# Fitting a minibinder to a NifB/NifX family protein

The surface covered here is a run of strands, the loops beside them and a neighbouring helical face on a NifB/NifX family molybdenum-iron cluster-binding protein from Raoultibacter. The binder has 76 residues. All structures and binding outcomes below are computed, not measured.

Target: MRIAVASEGLDVSPYFEHCTSFTIYTIDCGIIAECQNMPSPRLSYGSLASLLVELEVDVVIAGCMERASIHALTEASIEVVFGVVGTARAATEAYLAQTLISSDEWCDYDEETPNCMEA

Starting binder, our first lead: QEIKEYELVNGRYRFYWTLKDGNYYFYMDIYLDSGTLVAKIEFVISEDASEEETIKILVEEYKAWKEAEEIVRAAQ

The predicted pose of the binder on its target:
């Protein structure tokens, strides 16, 4: 199983679409066996979904996500857990322990909300 | 430009980047838990690269990250 966390340094990014990197955990026998980080240059939500599919990601953990991103990932059979705060490691461990709670509300960027690409 | 520390299984890396002459240069310095520098990775994405080319580069860099992880793991 592979889990990608939209990240800002060691922390879960407040925005999936504008994260600085993805922290990618490979899970073997319920534990973290590998961890890689990759930069996230500006990509459309469809291209981000395509990237994550090519990396064989099963689960995405993030802060806020737009409806379009949630839809694109779900259409690609990627589980989405959003509205998450904390470190990427803690979020991933909470997911594996079945204690991580996803928001049921998406972010709305359609109104020119704050651009976290600058962060 | 900004240097940030990121986790590996048995080490850390520092990640930073710069924009120069229309190209993003990404730099990653990989350290063991002891603090020993064991690898330096650089890759480049043109500011004008298509999304398809960007995805291709990132997939190749992911493979390089997995290799770096194996080096760190082997060093224990």
């Amino acid at each position: 199983m592979r889990i990608a966390v939209a990240s800002e340094g060691l922390d879960v990014s407040p925005y999936f679409e504008h994260c600085t990197s993805f922290t990618i955990y490979t899970i073997d026998c319920g534990i973290i066996a590998e961890c890689q980080n990759m930069p996230s240059p500006r990509l459309s939500y469809g291209s981000l979904a395509s990237l994550l599919v090519e990396l064989e990601v099963d689960v995405v953990i993030a802060g806020c996500m737009e409806r379009a991103s949630i839809h694109a990932l779900t259409e690609a059979s990627i589980e989405v857990v959003f509205g998450v705060v904390g470190t990427a490691r803690a979020a991933t461990e909470a997911y594996l322990a079945q204690t991580l709670i996803s928001s049921d509300e998406w972010c709305d960027y359609d109104e020119e909300t704050p651009n976290c690409m600058e962060a | 430009q900004e240097i940030k520390e990121y986790e590996l299984v048995n080490g850390r890396y520092r990640f930073y980047w710069t924009l120069k002459d229309g190209n993003y240069y990404f730099y990653m310095d990989i350290y063991l838990d002891s603090g020993t520098l064991v690898a330096k990775i650089e890759f480049v994405i043109s500011e004008d690269a298509s999304e398809e080319e960007t995805i291709k580069i990132l997939v190749e860099e992911y493979k390089a990250w997995k290799e770096a992880e194996e080096i760190v793991r082997a060093a224990q």

## F to L at position 43, E to L at 69

Problem: How do these mutations affect the predicted favourability of binding?

Solution: It is essentially unaffected, so the lead stays. Binder L43 only grazes target P39, which the larger phenylalanine rests against, while binder position 69 trades target E34 for Q36.

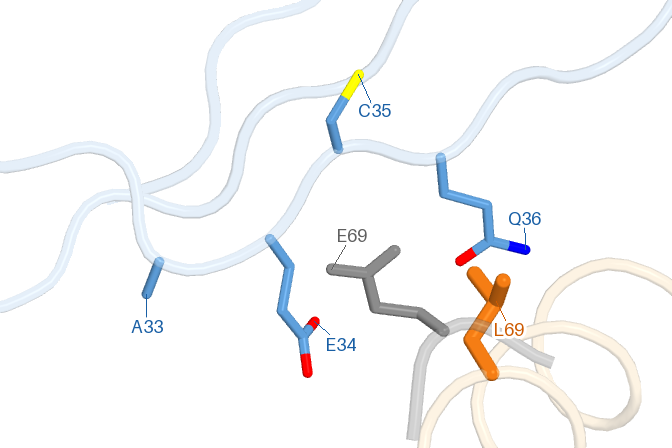
E to L at binder position 69 near target E34 and Q36, with the old side chain gray, the new one orange and target residues blue. Throughout, dashed lines are the polar contacts of just the one model drawn; the text follows the consensus of the predictions, so the two can differ.

## E to Q at position 7, E to H at 51, E to L at 69

Problem: What do these mutations do to predicted affinity?

Solution: They lower it sharply, leaving no reliable pose. In the current lead, binder E7 forms a salt bridge with target R89, and binder E51 hydrogen-bonds to target S44 and S47. Losing either could matter.

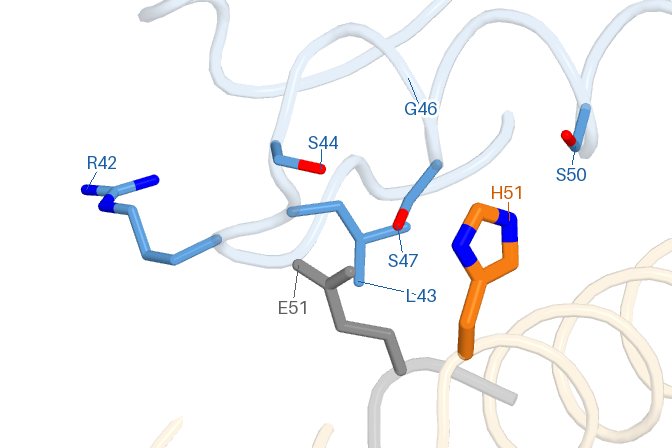
E to H at binder position 51, with target L43, S44 and S47.

## E to Y at positions 7 and 69

Problem: Would this pair be a predicted gain or loss for binding?

Solution: A loss, with uncertain placement. Tyrosine cannot reproduce binder E7's charge pairing with target R89, though the bulk added near target E34 may also contribute.

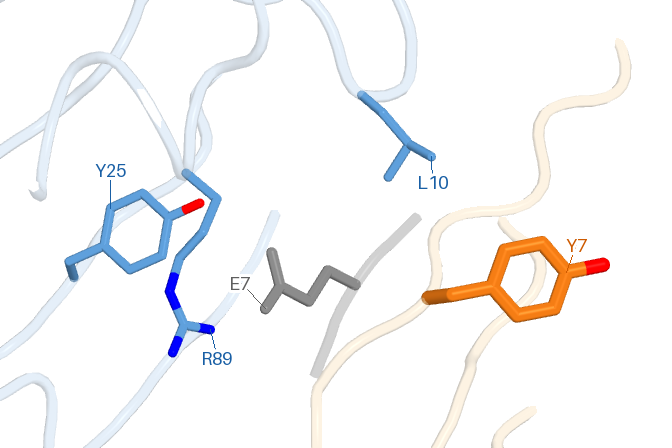
E to Y at binder position 7, overlaid on the earlier pose, with target L10, Y25 and R89.

## F to L at position 15, F to Y at 43, E to K at 69

Problem: Is this design predicted to bind more tightly than the current lead?

Solution: No, less tightly, and no convincing pose emerges. Both original binder phenylalanines touch target P39. Lysine might seem suited to target E34, but its effect cannot be separated from theirs.

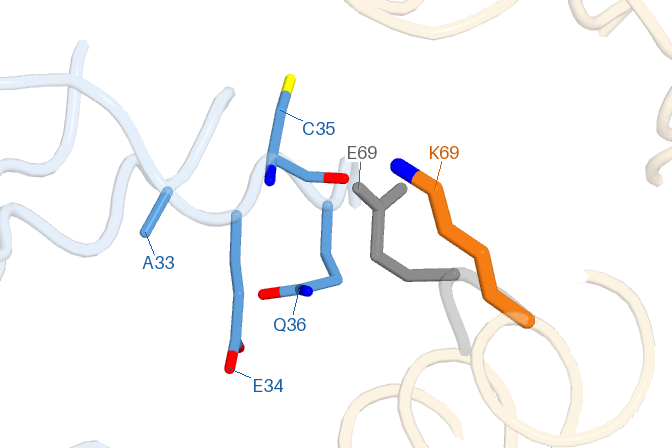
E to K at binder position 69, overlaid on the earlier pose, with target E34 and Q36.

## V to E at position 9, F to L at 15, E to M at 61

Problem: Are these mutations predicted to disrupt association?

Solution: No, they strongly promote it, and all three enter the lead. Where valine leans on target E34, binder E9 hydrogen-bonds to target Y25 and takes over the R89 salt bridge from binder E7. Binder L15 stays on target P39, and M61 joins it where glutamate has no steady contact. Both charge pairing and nonpolar packing plausibly help.

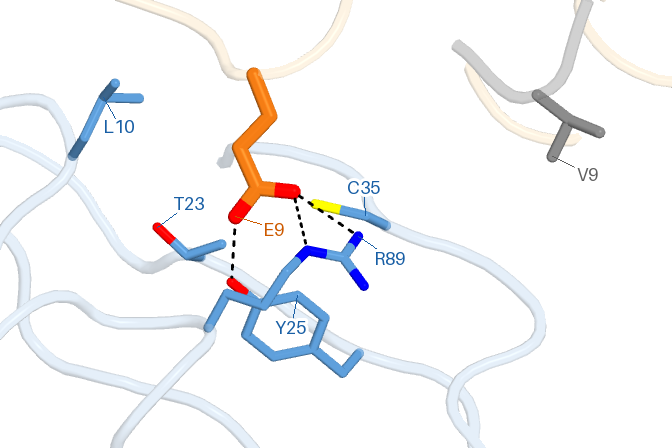
V to E at binder position 9, the old binder overlaid on the new pose, with target Y25 and R89.

## L to S at position 8, V to Y at 59

Problem: How does the computed favourability of binding respond?

Solution: It goes down steeply. Binder S8 still meets target N37, and binder Y59 adds target L55 to its E54 contact. However, binder Y6 and F26 leave target P39, suggesting that the interface shifts unfavourably.

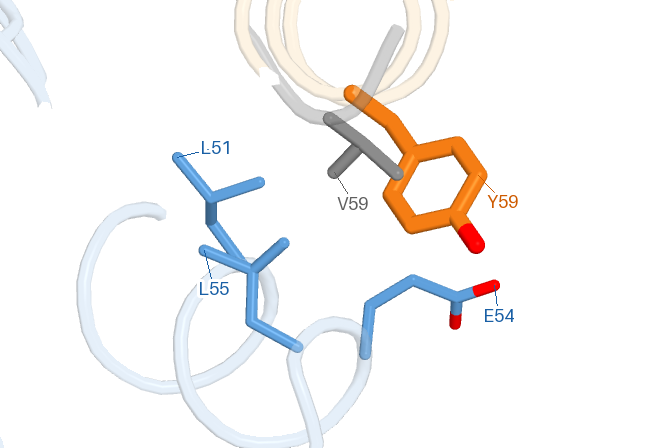
V to Y at binder position 59, with target L51, E54 and L55.

## E to Q at position 9, L to Y at 15, E to K at 51

Problem: What happens to predicted affinity?

Solution: It falls greatly, and the pose is unresolved. Binder Q9 lacks the charge to pair with target R89, Y15 brings bulk toward target P39, and K51 cannot accept hydrogen bonds from the target serines as glutamate can.

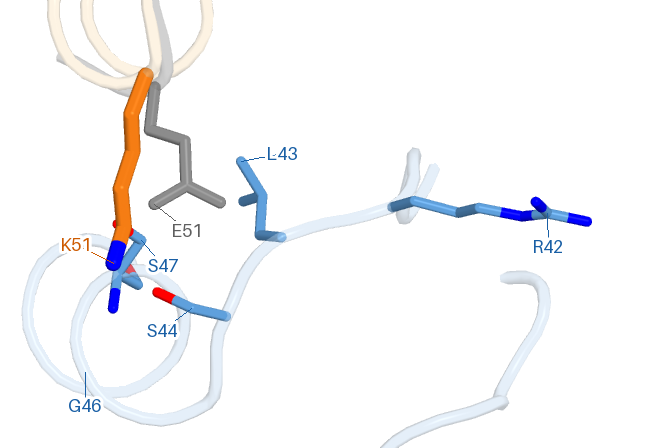
E to K at binder position 51, overlaid on the earlier pose, with target L43, S44 and S47.

## L to Y at position 58, K to R at 66

Problem: Does the prediction show a gain or a loss for binding?

Solution: A gain, and both mutations are kept. Binder Y58 covers the same target M38, P39, P41 and L51 as leucine, perhaps more fully. Binder R66 preserves the salt bridge to target E34, and binder Y24 gains a hydrogen bond to target R42.

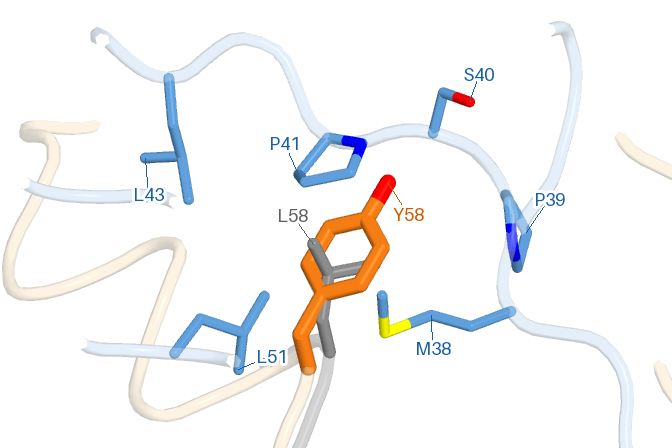
L to Y at binder position 58, with target M38, P39, P41 and L51.

## Y to I at position 6, E to M at 7, E to Q at 9

Problem: Should we expect tighter binding than with the current lead?

Solution: No, weaker. Binder I6 trades target T20 for N37, and binder M7 stays on target L10. Binder Q9 keeps the hydrogen bond to target Y25 but loses the R89 salt bridge, a likely cost.

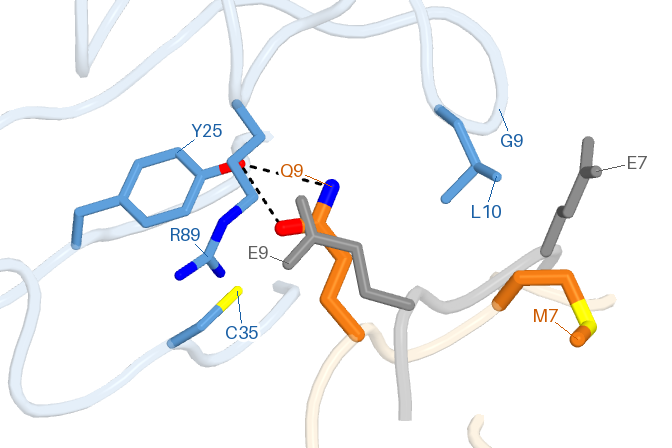
E to Q at binder position 9 and E to M at 7, with target L10, Y25 and R89.

## E to F at position 51, R to L at 66

Problem: Does this pair disrupt the modelled association?

Solution: Yes, severely, with no dependable pose. These nonpolar side chains can supply neither binder E51's hydrogen bonds to target S44 and S47 nor binder R66's salt bridge to target E34.

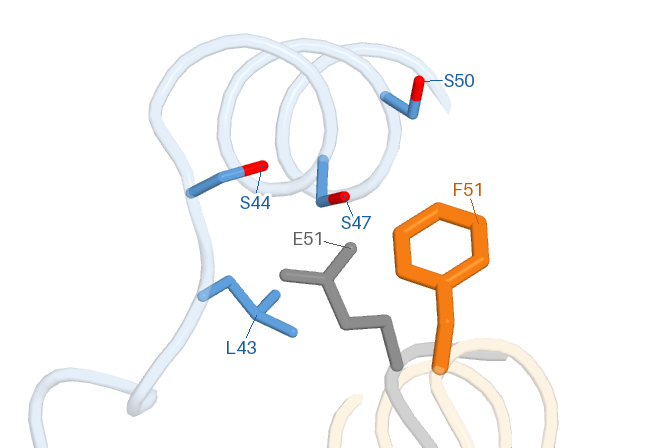
E to F at binder position 51, with target L43, S44 and S47.

## E to G at position 9, I to L at 55

Problem: How is the predicted favourability of binding affected?

Solution: It drops sharply. With no side chain, binder G9 gives up target Y25 and R89 and merely brushes L10. Binder L55 keeps target L51 but exchanges L43 and S47 for S50, so both sites may suffer.

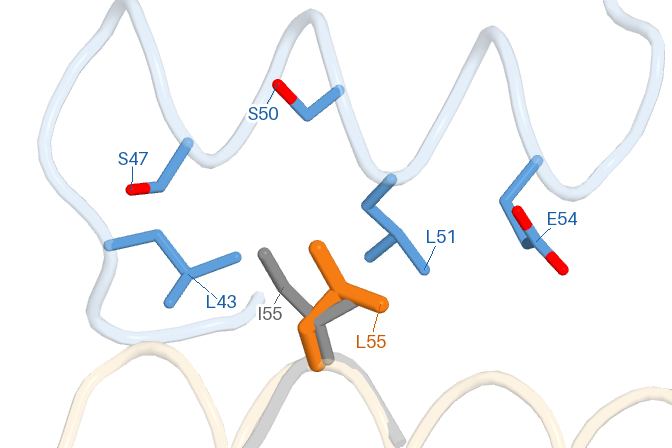
I to L at binder position 55, with target L43, S47, S50 and L51.

## E to Q at position 9, Y to D at 58

Problem: What does this pair do to expected affinity?

Solution: It lowers it greatly, and placement is doubtful. Besides removing the charge facing target R89, it swaps the binder's ring on target M38, P39, P41 and L51 for a carboxylate, which is costly to bury among nonpolar groups.

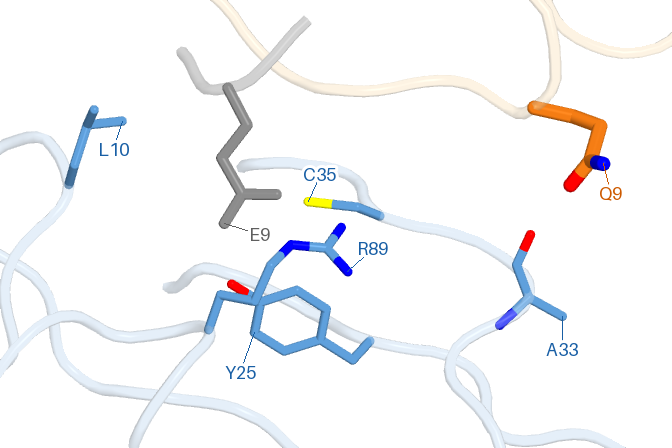
E to Q at binder position 9, overlaid on the earlier pose, with target Y25 and R89.

## E to A at position 7, E to D at 9, Y to M at 24

Problem: Would these mutations be a gain or a loss for predicted binding?

Solution: A large loss. None of the new residues holds a steady contact, whereas their predecessors engage target L10, Y25, R89 and R42. Binder D9 keeps the negative charge but may be too short to use it.

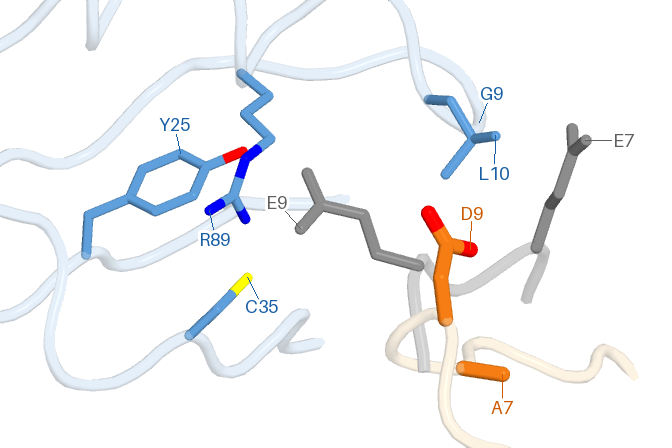
E to D at binder position 9 and E to A at 7, with target L10, Y25 and R89.

## Y to L at position 6, Y to F at 62

Problem: Is this design modelled to bind more tightly than the current lead?

Solution: Yes, more tightly, and it becomes the lead. Binder L6 leaves target T20 but retains S21 and P39. Binder F62 loses the hydrogen bonds to target R2 and Q36 yet still lies against them, I24 and L55, suggesting that the ring matters more than the hydroxyl. Binder W17 also reaches target P39, and binder E47's backbone replaces Y24 in hydrogen-bonding to target R42.

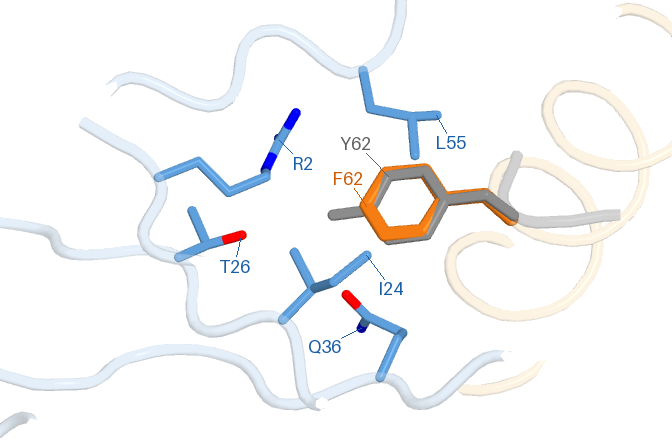
Y to F at binder position 62, with target R2, I24, Q36 and L55.

## Q to G at position 1, E to P at 7

Problem: Is association predicted to be disrupted?

Solution: No, it is about the same, and the lead stands. Binder position 1 has no steady contact either way, and position 7 simply moves from target L10 to G9.

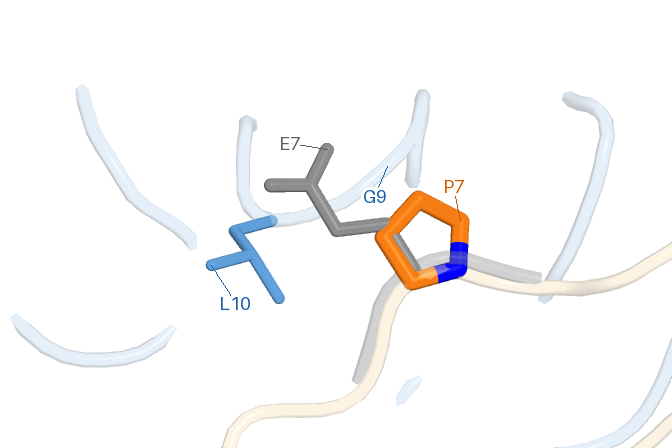
E to P at binder position 7, with target G9 and L10.

## E to P at position 7, W to L at 65, A to L at 75

Problem: Which way does the computed favourability of binding move?

Solution: It goes down. Binder P7 appears tolerated in the previous design, and L75 makes no steady contact. That casts suspicion on binder L65, which reaches only target Q36 where tryptophan also covers N37.

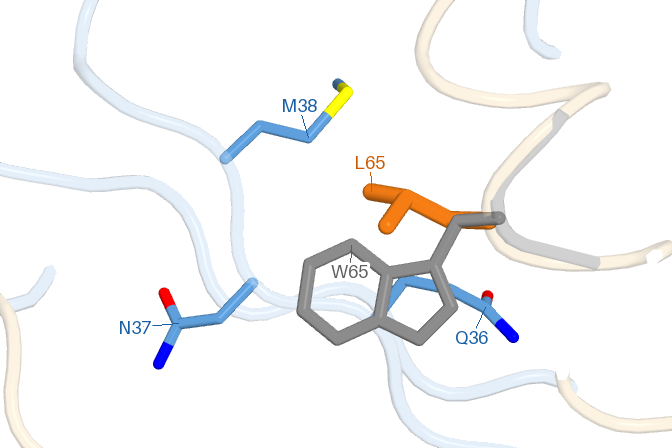
W to L at binder position 65, with target Q36 and N37.

## L to F at position 6, E to P at 7, E to V at 69

Problem: What do these mutations do to modelled affinity?

Solution: They lower it. Binder F6 keeps target S21 and P39, and P7 touches target G9 and L10, but binder W17 leaves P39, possibly through crowding. Binder V69 escapes the like charge of target E34 but forfeits a hydrogen bond to Q36.

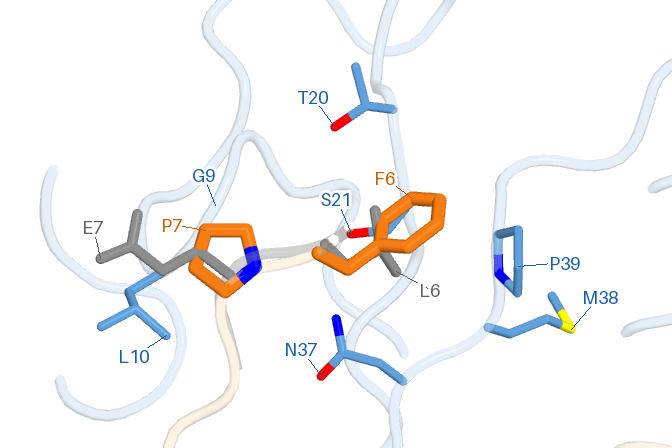
L to F at binder position 6 and E to P at 7, with target G9, L10, S21 and P39.

## What this target wants

The best design carries binder L6, E9, L15, Y58, M61, F62 and R66. It has a confidently modelled interface and far better predicted binding than the start.

Final binder: QEIKELELENGRYRLYWTLKDGNYYFYMDIYLDSGTLVAKIEFVISEDASEEETIKIYVEMFKAWREAEEIVRAAQ

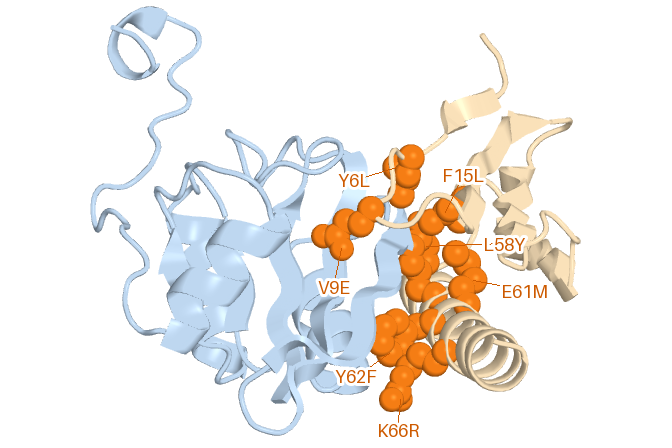
The whole final complex, target pale blue and binder pale orange, with side chains that differ from the start as orange spheres.

Because the mutations come in groups, individual preferences are inferences. The predictions favor nonpolar cover around target P39 from binder L6, L15, W17, F26 and Y58, with Y58 also hydrogen-bonding to its backbone. Along the binder helix, they favor I55 against target L43 and L51, a ring at 62 against target I24 and L55, and tryptophan at 65 over target Q36 and N37.

Around that core, they favor glutamate at binder position 9 for target Y25 and R89, glutamate at 51 for target S44 and S47, and a positive side chain at 66 for target E34. They argue against shortening or neutralising binder E9, replacing E51, or putting a charge at 58, while binder positions 1 and 7 appear more forgiving once E9 is present.